Client: The target is 3-hydroxyacyl-CoA dehydrogenase from Bacteroidota.

Target sequence: MNIAAKGQPNQIEELRALISNHPILPFKINEIDSYDIIFDLDFDDTPEQIQHYIDLKGKLIVVGAVKVQLEEILAEVGTMPSSTIIGMNALPTFINRSLMECCALNEYDVAIANEKLKAIGIETRFVASRVGLVTPRIVCMIINEAYFTVQEGTASREDIDLGMKLGTAYPKGPFEWSQEIGLEHVYETLEALYQDTKDERYKICPLLKTEYLKGFISPAP

Starting nanobody, numbered sequentially: QVQLVESGGGLVQAGGTLKLSCAASGSIRFFRYMAWYRQAPGKQRELVASISRFGSTDYADSVKGRFTISKDNAENTLYLRMNSLKPEDTAVYYCKAARYGDGERLDYWGQGTQVTVSS

Folding the sequences together gives this model.
């Protein structure tokens, strides 16, 4: 079984750790027909990659689909895929977990994906195919609330992280988790949620937005 | 490689309106960040307006309420509509875009378009 992956270095490292007893080939477009399972871990950032997968046959393609809805991407293509394509939570920190959070177009794809992923040691949990899925939606909202707490002057980042870890046994403080996920992913997930729902609950903290925008400040050429 | 080409600059009287365009040679739909910068002679380049991948905008204080950034994903074009132009808006205006490619962030700059606002 030939398994290939593409994504950011930290995403690839997490996947290698999760399925350490199976070789993971670097993804190469000119070898795409040789792969049985493809992990496109940064698909959320490059969803035009769907064009490479739509006509593949007999494969499992697992794509990061937190910021995009898989159905929306496929509707733009206008054709159902010839292989099984499923979404996953591939945000950094969420890949090397005992359960992989996934979504699928239909129950047939769930059944195929469960069989193939279990064969390589991945346990899955399927949720509705919505922007944000479940875990990234909730974690990003907690991070957003932590930013509001700092902006209001209630506590420092350090005190909030300490309080969440020690006071509630949370696995990571929201600011340290935000840095490990990448602030750009947190911001973009929240923005995608707002665009998908138009719900004011996803209003992004101005401090968080400011820090996100600072990531694009670079010297002029 | 994506190329960005600005157009729509020119000479305009104070109080006037201009619309700048930035045409991209490739798809802009999934660019993480697009922006307009400007540089007046002898000054540092400054951010004028930005638009995120999902359409959230930000503006420099000096242009709020007068300028509007937008993009058209179907035409792969970024826009800056400039109303109520002032002589201090005189500058070369640059288009910037950022995206991920092959696991790294890639920044692209256009060559610029001159805007001159006369009194």
């Amino acid at each position: 079984m030939n398994i290939a992956a593409k994504g950011q270095p930290n995403q690839i490292e997490e996947l290698r750790a999760l399925i350490s007893n199976h070789p993971i080939l670097p993804f190469k477009i000119n070898e795409i027909d040789s792969y049985d399972i493809i992990f496109d871990l940064d698909f959320d950032d490059t969803p035009e990659q769907i064009q490479h997968y739509i006509d593949l046959k007999g494969k499992l393609i697992v794509v990061g689909a937190v910021k995009v809805q898989l159905e929306e991407i496929l509707a733009e293509v206008g054709t159902m895929p010839s292989s099984t394509i499923i979404g996953m939570n591939a945000l950094p920190t969420f890949i090397n977990r005992s359960l992989m959070e996934c979504c699928a177009l239909n129950e047939y794809d769930v059944a195929i994906a469960n069989e193939k992923l279990k064969a390589i040691g991945i346990e899955t949990r399927f949720v509705a195919s919505r922007v944000g899925l479940v875990t990234p939606r909730i974690v990003c909202m907690i991070i957003n609330e932590a930013y509001f707490t700092v902006q209001e002057g209630t506590a420092s980042r350090e005190d909030i992280d300490l309080g969440m870890k020690l006071g509630t046994a949370y696995p990571k403080g929201p600011f340290e988790w935000s840095q490990e996920i990448g602030l750009e992913h947190v911001y973009e997930t929240l923005e995608a949620l707002y665009q998908d729902t138009k719900d004011e609950r996803y209003k992004i903290c101005p401090l968080l937005k400011t820090e996100y925008l600072k990531g694009f400040i670079s010297p002029a050429p | 490689q994506v190329q960005l080409v600005e157009s729509g600059g020119g000479l305009v009287q104070a109080g006037g309106t201009l619309k700048l365009s930035c045409a991209a040679s490739g798809s802009i739909r999934f660019f993480r960040y697009m922006a307009w910068y400007r540089q007046a002679p002898g000054k540092q380049r400054e951010l004028v307006a930005s638009i995120s991948r999902f359409g959230s905008t930000d503006y420099a204080d000096s242009v709020k309420g007068r300028f509007t950034i937008s993009k058209d994903n179907a035409e792969n074009t970024l826009y800056l509509r400039m109303n109520s132009l002032k002589p201090e808006d005189t500058a070369v205006y640059y288009c910037k875009a950022a995206r991920y490619g092959d696991g790294e962030r890639l920044d692209y700059w256009g060559q610029g378009t001159q805007v001159t606002v006369s009194s």

Consultant: Every structure here, and every gain, loss or tie, is computed rather than measured.

Client: Is the binder with F54H and R105L predicted to be an improvement or a regression over the starting design?

Consultant: A large predicted regression. The binder's Phe54, in CDR2, rests against the target's Glu188, Glu191 and Ala192, while Arg105, in CDR3, hydrogen-bonds to the backbone of target Gly215 and leans on Phe216. The variant has no reliable placement, and either change could be responsible.

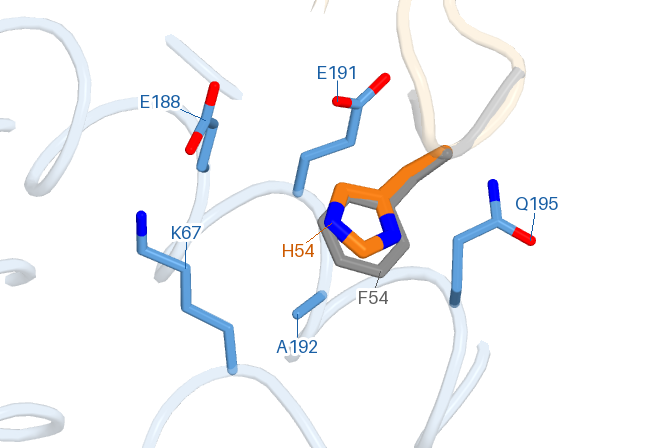
F54H laid onto the earlier pose, with the old side chain gray, the new one orange and target residues including Glu188, Glu191 and Ala192 blue. Only one of the repeated predictions is pictured each time, with dashes for its possible hydrogen bonds; some don't hold up in repeat predictions, and the text doesn't count them.

Client: Tell me whether F54L with S56H affects how the binder binds.

Consultant: It seems to: predicted binding weakens sharply. Leucine replaces the flat ring at 54, and histidine replaces a small CDR2 serine that hydrogen-bonds to the target's Tyr187 and Glu191. Both could spoil the fit, but the pose is too uncertain to tell.

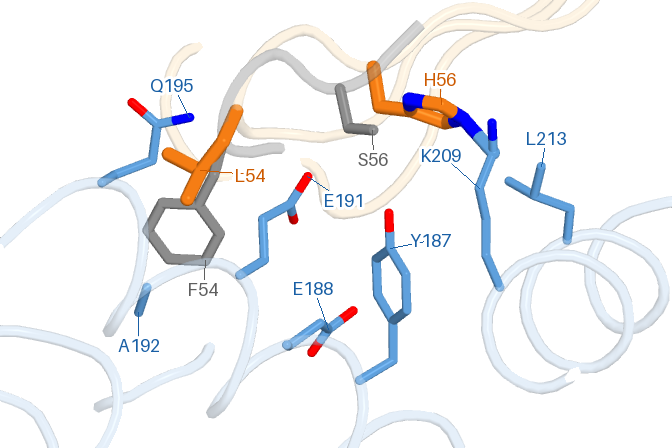
F54L and S56H beside target Tyr187, Glu188, Glu191 and Ala192.

Client: If the running best, still the starting design, acquires R99M, which way would binding move?

Consultant: Downward, the prediction says. The binder's Arg99, in CDR3, forms a salt bridge with target Glu48. The variant's position is unclear, but methionine is long and uncharged, so the charge probably matters.

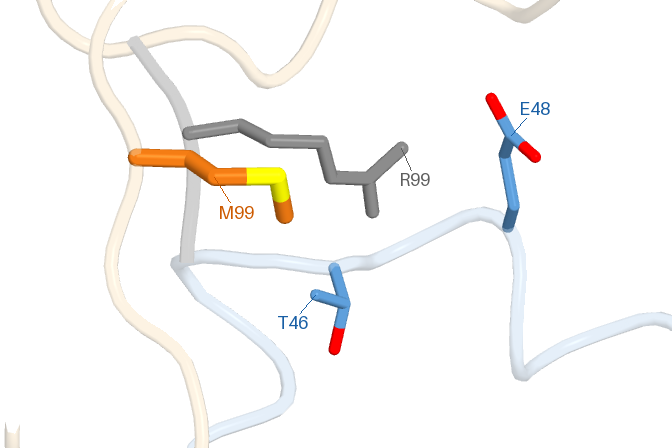
R99M near target Thr46 and Glu48.

Client: Is the F54Y variant predicted to be the better binder?

Consultant: No, predicted worse, with no dependable pose. Tyrosine adds only a hydroxyl to the binder's Phe54. I infer that the ring's seat on the target helix around Glu191 and Ala192 poorly accommodates a polar tip.

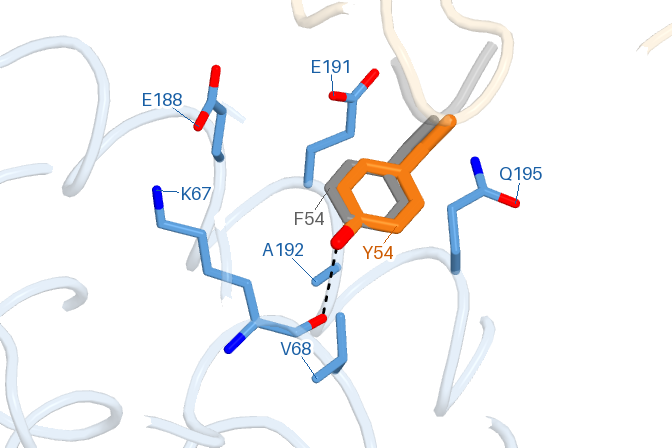
F54Y beside target Lys67, Glu188, Glu191 and Ala192.

Client: I'm curious whether Y100W leaves the target bound more firmly.

Consultant: No, less firmly, by prediction. The binder's Tyr100, in CDR3, hydrogen-bonds to target Glu184. Tryptophan's wider ring may offer that acid no well-placed partner, though the model cannot place this variant with confidence.

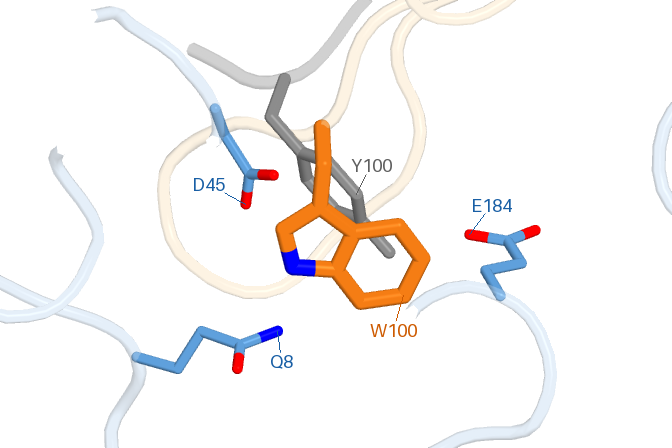
Y100W near target Gln8, Asp45 and Glu184.

Client: Would Y33E with F54Y disrupt binding?

Consultant: Yes, predicted binding is badly disrupted, and no clear pose emerges. The binder's Tyr33, in CDR1, lies against target Phe216, and glutamate is a poor partner for that hydrophobic ring. F54Y alone costs less, so Y33E probably adds harm.

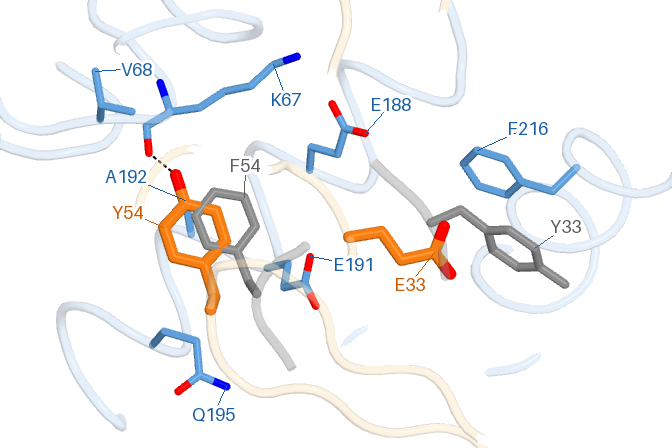
Y33E and F54Y with target Glu188, Glu191, Ala192 and Phe216.

Client: Is R32L with F54S an improvement or a regression?

Consultant: A steep regression in the predictions. The binder's Arg32, in CDR1, forms salt bridges with target Asp45 and Glu188, though it also sits near the positive Lys67. Leucine cannot make those bridges, and serine removes the ring at 54. With no trustworthy pose, I cannot divide the blame.

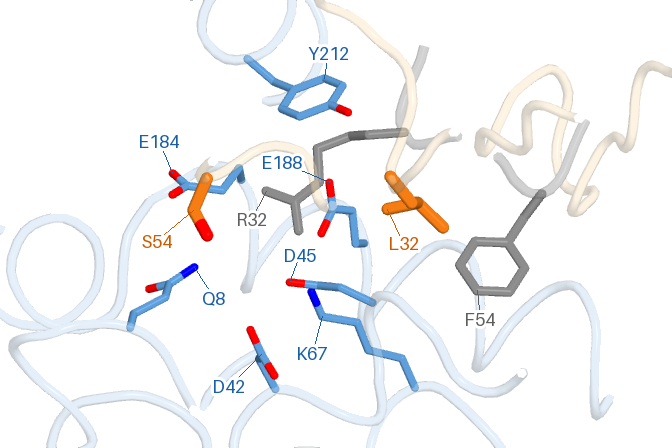
R32L and F54S with target Asp45, Lys67, Glu184 and Glu188.

Client: Does R29K affect binding?

Consultant: It seems to: predicted binding improves, and this becomes the running best. The binder's Arg29, in CDR1, pairs with target Glu72 and Glu76, whereas lysine keeps only the Glu76 bridge. Binder Ser56 also loses its bond to target Tyr187, so the contacts don't explain the gain.

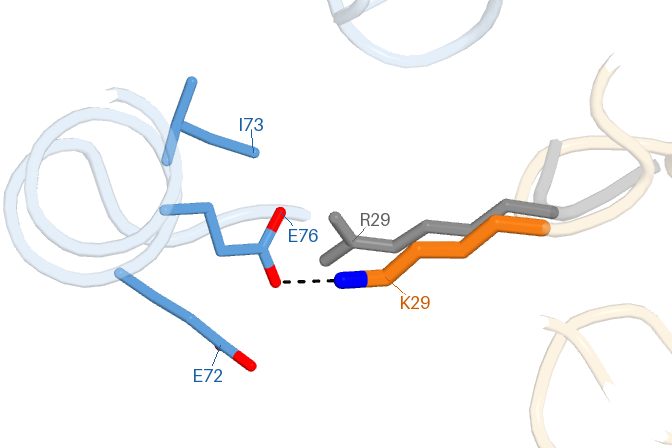
R29K beside target Glu72, Ile73 and Glu76.

Client: If the running best acquires R32I and Y100R, which direction would binding move?

Consultant: Upward, most likely, so both are carried forward. The binder's Ile32 gives up the salt bridges but still touches target Glu188 and Phe216. Position 100, which in the running best contacts target Gln8, Asp42 and Asp45, now bridges Asp45 and Glu188 and lies along Glu184 and His185. The job of pairing with those acids passes from CDR1 to CDR3, so the changes may work as a pair.

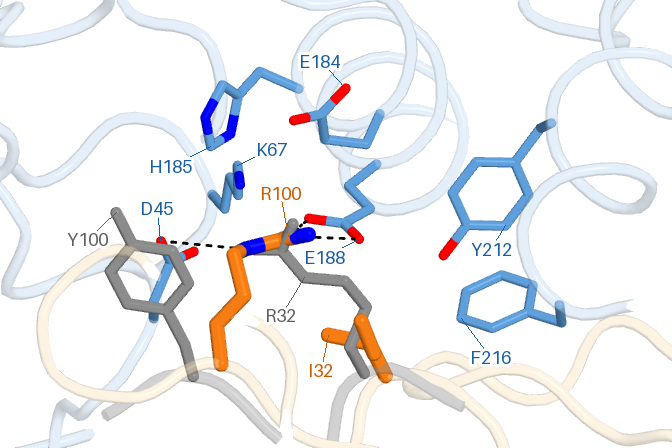
R32I and Y100R among target Asp45, Glu184, His185, Glu188 and Phe216.

Client: Is the variant with G55A and R105K predicted to be the better binder?

Consultant: No, predicted comparable, so neither is kept. The binder's Gly55, in CDR2, only grazes target Glu191, and alanine finds no lasting contact. Lys105 preserves the bond to the backbone of target Gly215 but leaves Phe216. Binder Asp102 gains a salt bridge with target Lys6, perhaps offsetting hydrogen bonds lost by binder Tyr37 and Ser56.

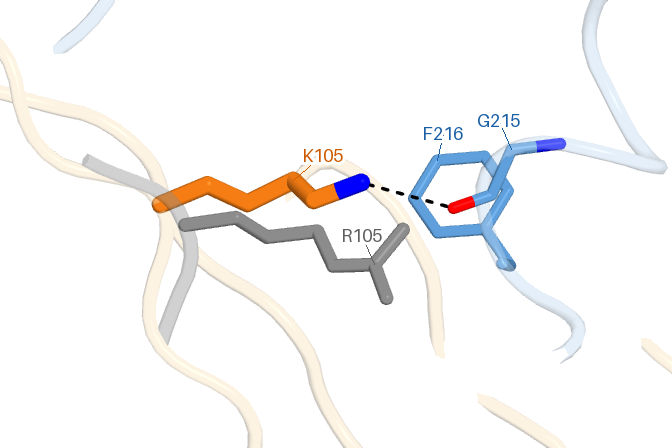
R105K beside target Gly215 and Phe216.

Client: I'd appreciate your insight on whether G101K leaves the target bound more firmly.

Consultant: Yes, more firmly in the model, making a new running best. The binder's Gly101, in CDR3, has no stable contact, while lysine settles against target Thr46. Binder Arg99 gains a bond to the backbone of target Asp45, and binder Asp102 bridges to target Lys6. Replacing flexible glycine may steady the loop, and positive charge may suit this acidic stretch.

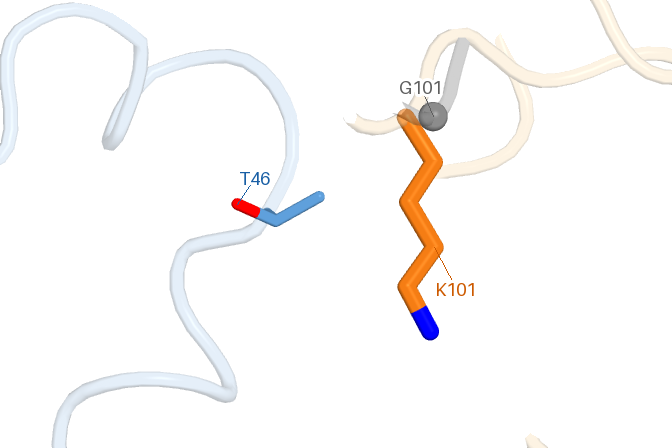
G101K beside target Thr46.

Client: Would I32L with R100Y disrupt binding?

Consultant: Yes, severely, according to the prediction. The binder's Leu32 touches target Phe216 just as isoleucine does. Tyr100 hydrogen-bonds to target Glu184 but gives up the bridges to Asp45 and Glu188, and the neighboring CDR3 contacts gained last round disappear. Leaving those acids without a positive partner is a plausible cause, though the changes aren't separated.

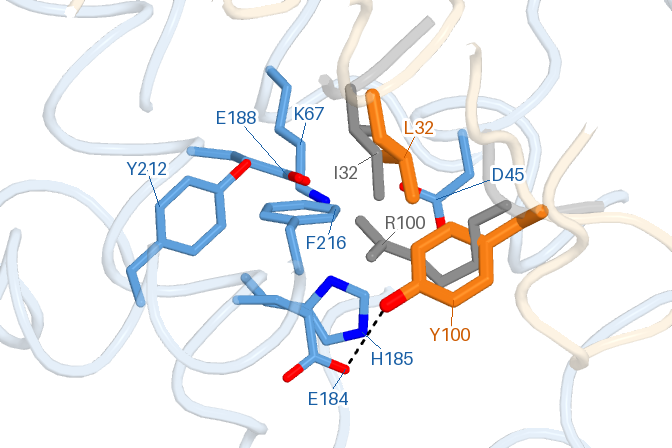
I32L and R100Y among target Asp45, Glu184, Glu188 and Phe216.

Client: Is R100Y with R105A an improvement or a regression over the running best?

Consultant: A large computed regression, with no settled pose. The binder loses the arginine that pairs with target Asp45 and Glu188, along with the one reaching Gly215 and Phe216. R100Y is common to this round and the previous one, which strengthens the suspicion against it without isolating it.

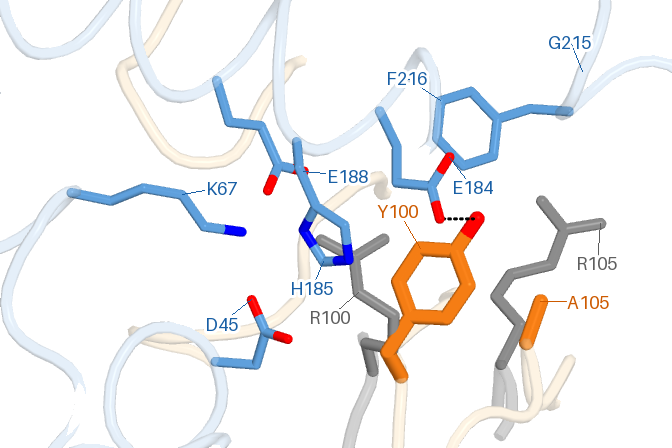
R100Y and R105A with target Asp45, Glu188, Gly215 and Phe216.

Client: Tell me whether F30Y with I32A affects binding.

Consultant: It seems to: modelled binding improves, and both join the running best. In CDR1, Tyr30 keeps phenylalanine's contact with target Pro47, and Ala32 still touches target Phe216. Binder Tyr33 now reaches target Leu213, and binder Arg100 reaches Glu184. A smaller residue at 32 may let its neighbors sit closer, but neither change can take sole credit.

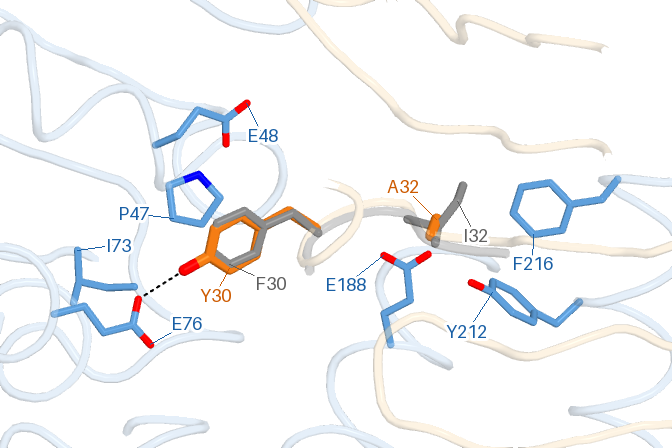
F30Y and I32A with target Pro47, Glu188, Tyr212 and Phe216.

Client: Suppose the running best acquires R53S and G55M. Where would binding go?

Consultant: Far downward, most likely. The binder's Arg53, in CDR2, hydrogen-bonds to the backbone of target Asp44, which serine seems too short to reach. Met55 adds bulk without a lasting contact, and binder Ser56 loses its backbone bond to target Glu191. Either change could be unsettling the loop.

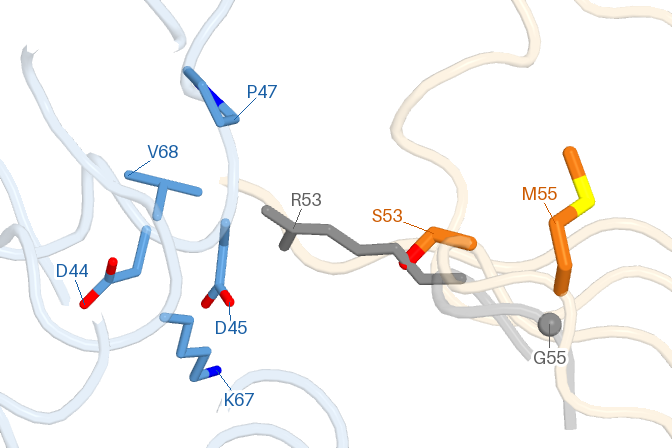
R53S and G55M near target Asp44, Asp45 and Lys67.

Client: Is the A32Y variant predicted to be the better binder?

Consultant: No, predicted worse. Tyrosine keeps alanine's contact with target Phe216 and adds Glu188, but binder Arg100 loses touch with target His185. Since Arg100 also uses Glu188, I infer that the ring crowds it. More contact at one position need not make a better interface.

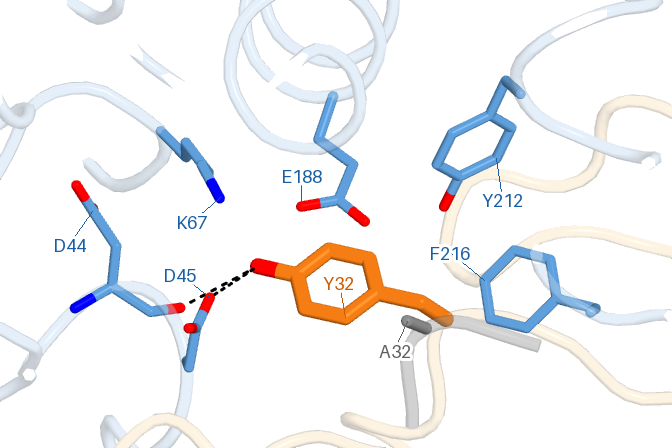
A32Y among target Asp45, Glu188, Tyr212 and Phe216.

Client: I'm curious whether Y33H with G103P leaves the target bound more firmly.

Consultant: No, the predicted hold is much weaker. The binder's His33 keeps target Phe216 but loses Leu213. In CDR3, Gly103 hydrogen-bonds through its backbone to target Asp42, whereas proline has no amide hydrogen to donate and loses contact. Binder Asp102 also lets go of target Lys6 and Asp42. Both loops suffer, so both changes may contribute.

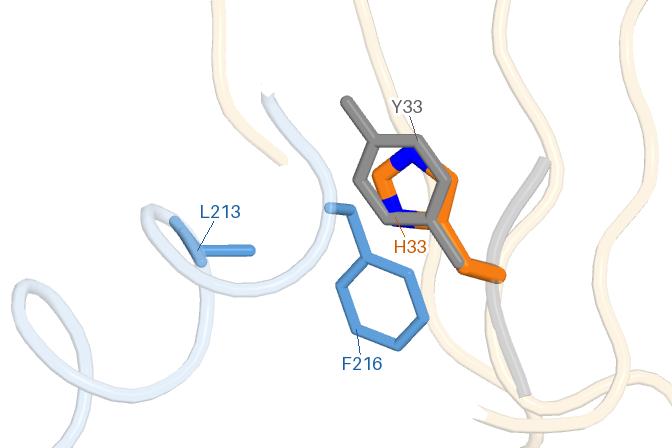
Y33H beside target Leu213 and Phe216.

Client: Would Y30G disrupt binding?

Consultant: No, predicted binding looks undisturbed, and the running best stays as it is. The binder's Tyr30 rests on target Pro47, which glycine merely brushes. However, binder Lys29 now contacts target Pro47 and Ile73, and Ala32 gains a backbone bond to target Tyr212. These may compensate, making the ring dispensable.

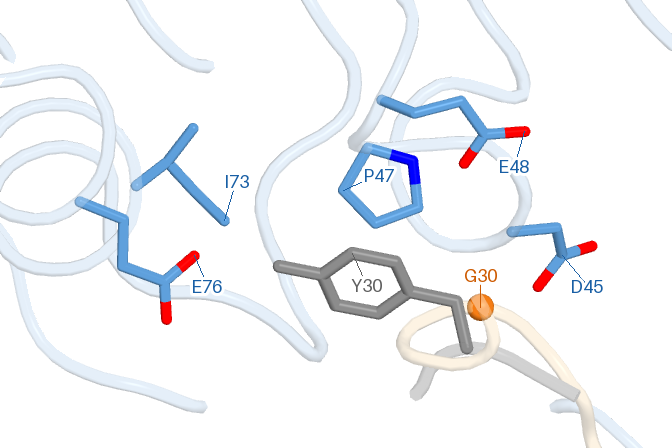
Y30G near target Asp45, Pro47 and Ile73.

Client: Which design is best overall?

Consultant: The one carrying R29K, F30Y, R32A, Y100R and G101K. It has a confidently modelled interface and is predicted to bind far better than the start.

Its sequence: QVQLVESGGGLVQAGGTLKLSCAASGSIKYFAYMAWYRQAPGKQRELVASISRFGSTDYADSVKGRFTISKDNAENTLYLRMNSLKPEDTAVYYCKAARRKDGERLDYWGQGTQVTVSS

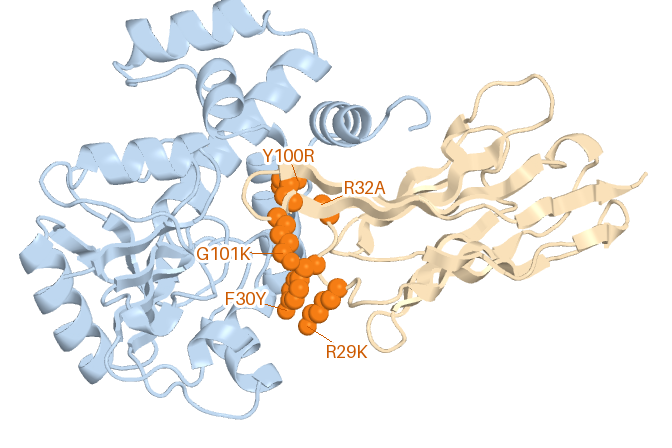
The whole final complex, with the target pale blue, the binder pale orange and side chains that differ from the start as orange spheres.

Client: What does this target want from a binder?

Consultant: The predictions favor positive side chains facing its acids: binder Arg100 for target Asp45 and Glu188, Arg99 for Glu48, and Lys29 for Glu76, with Lys101 against Thr46. They also favor nonpolar contact, with binder Phe54 on the helix around target Ala192, Tyr33 over Leu213 and Phe216, and a small alanine at 32 once arginine occupies 100. Position 30 looks tolerant.

Binder Arg53, Gly103 and Arg105 bond to the target's backbone and seem worth keeping, although they were only changed alongside other residues and lysine appears acceptable at 105. The predictions argue against neutralizing Arg99, adding a hydroxyl to Phe54 or putting a bulky ring at 32. Less directly, they discourage removing the charge at 100, placing an acid at 33 or putting proline at 103.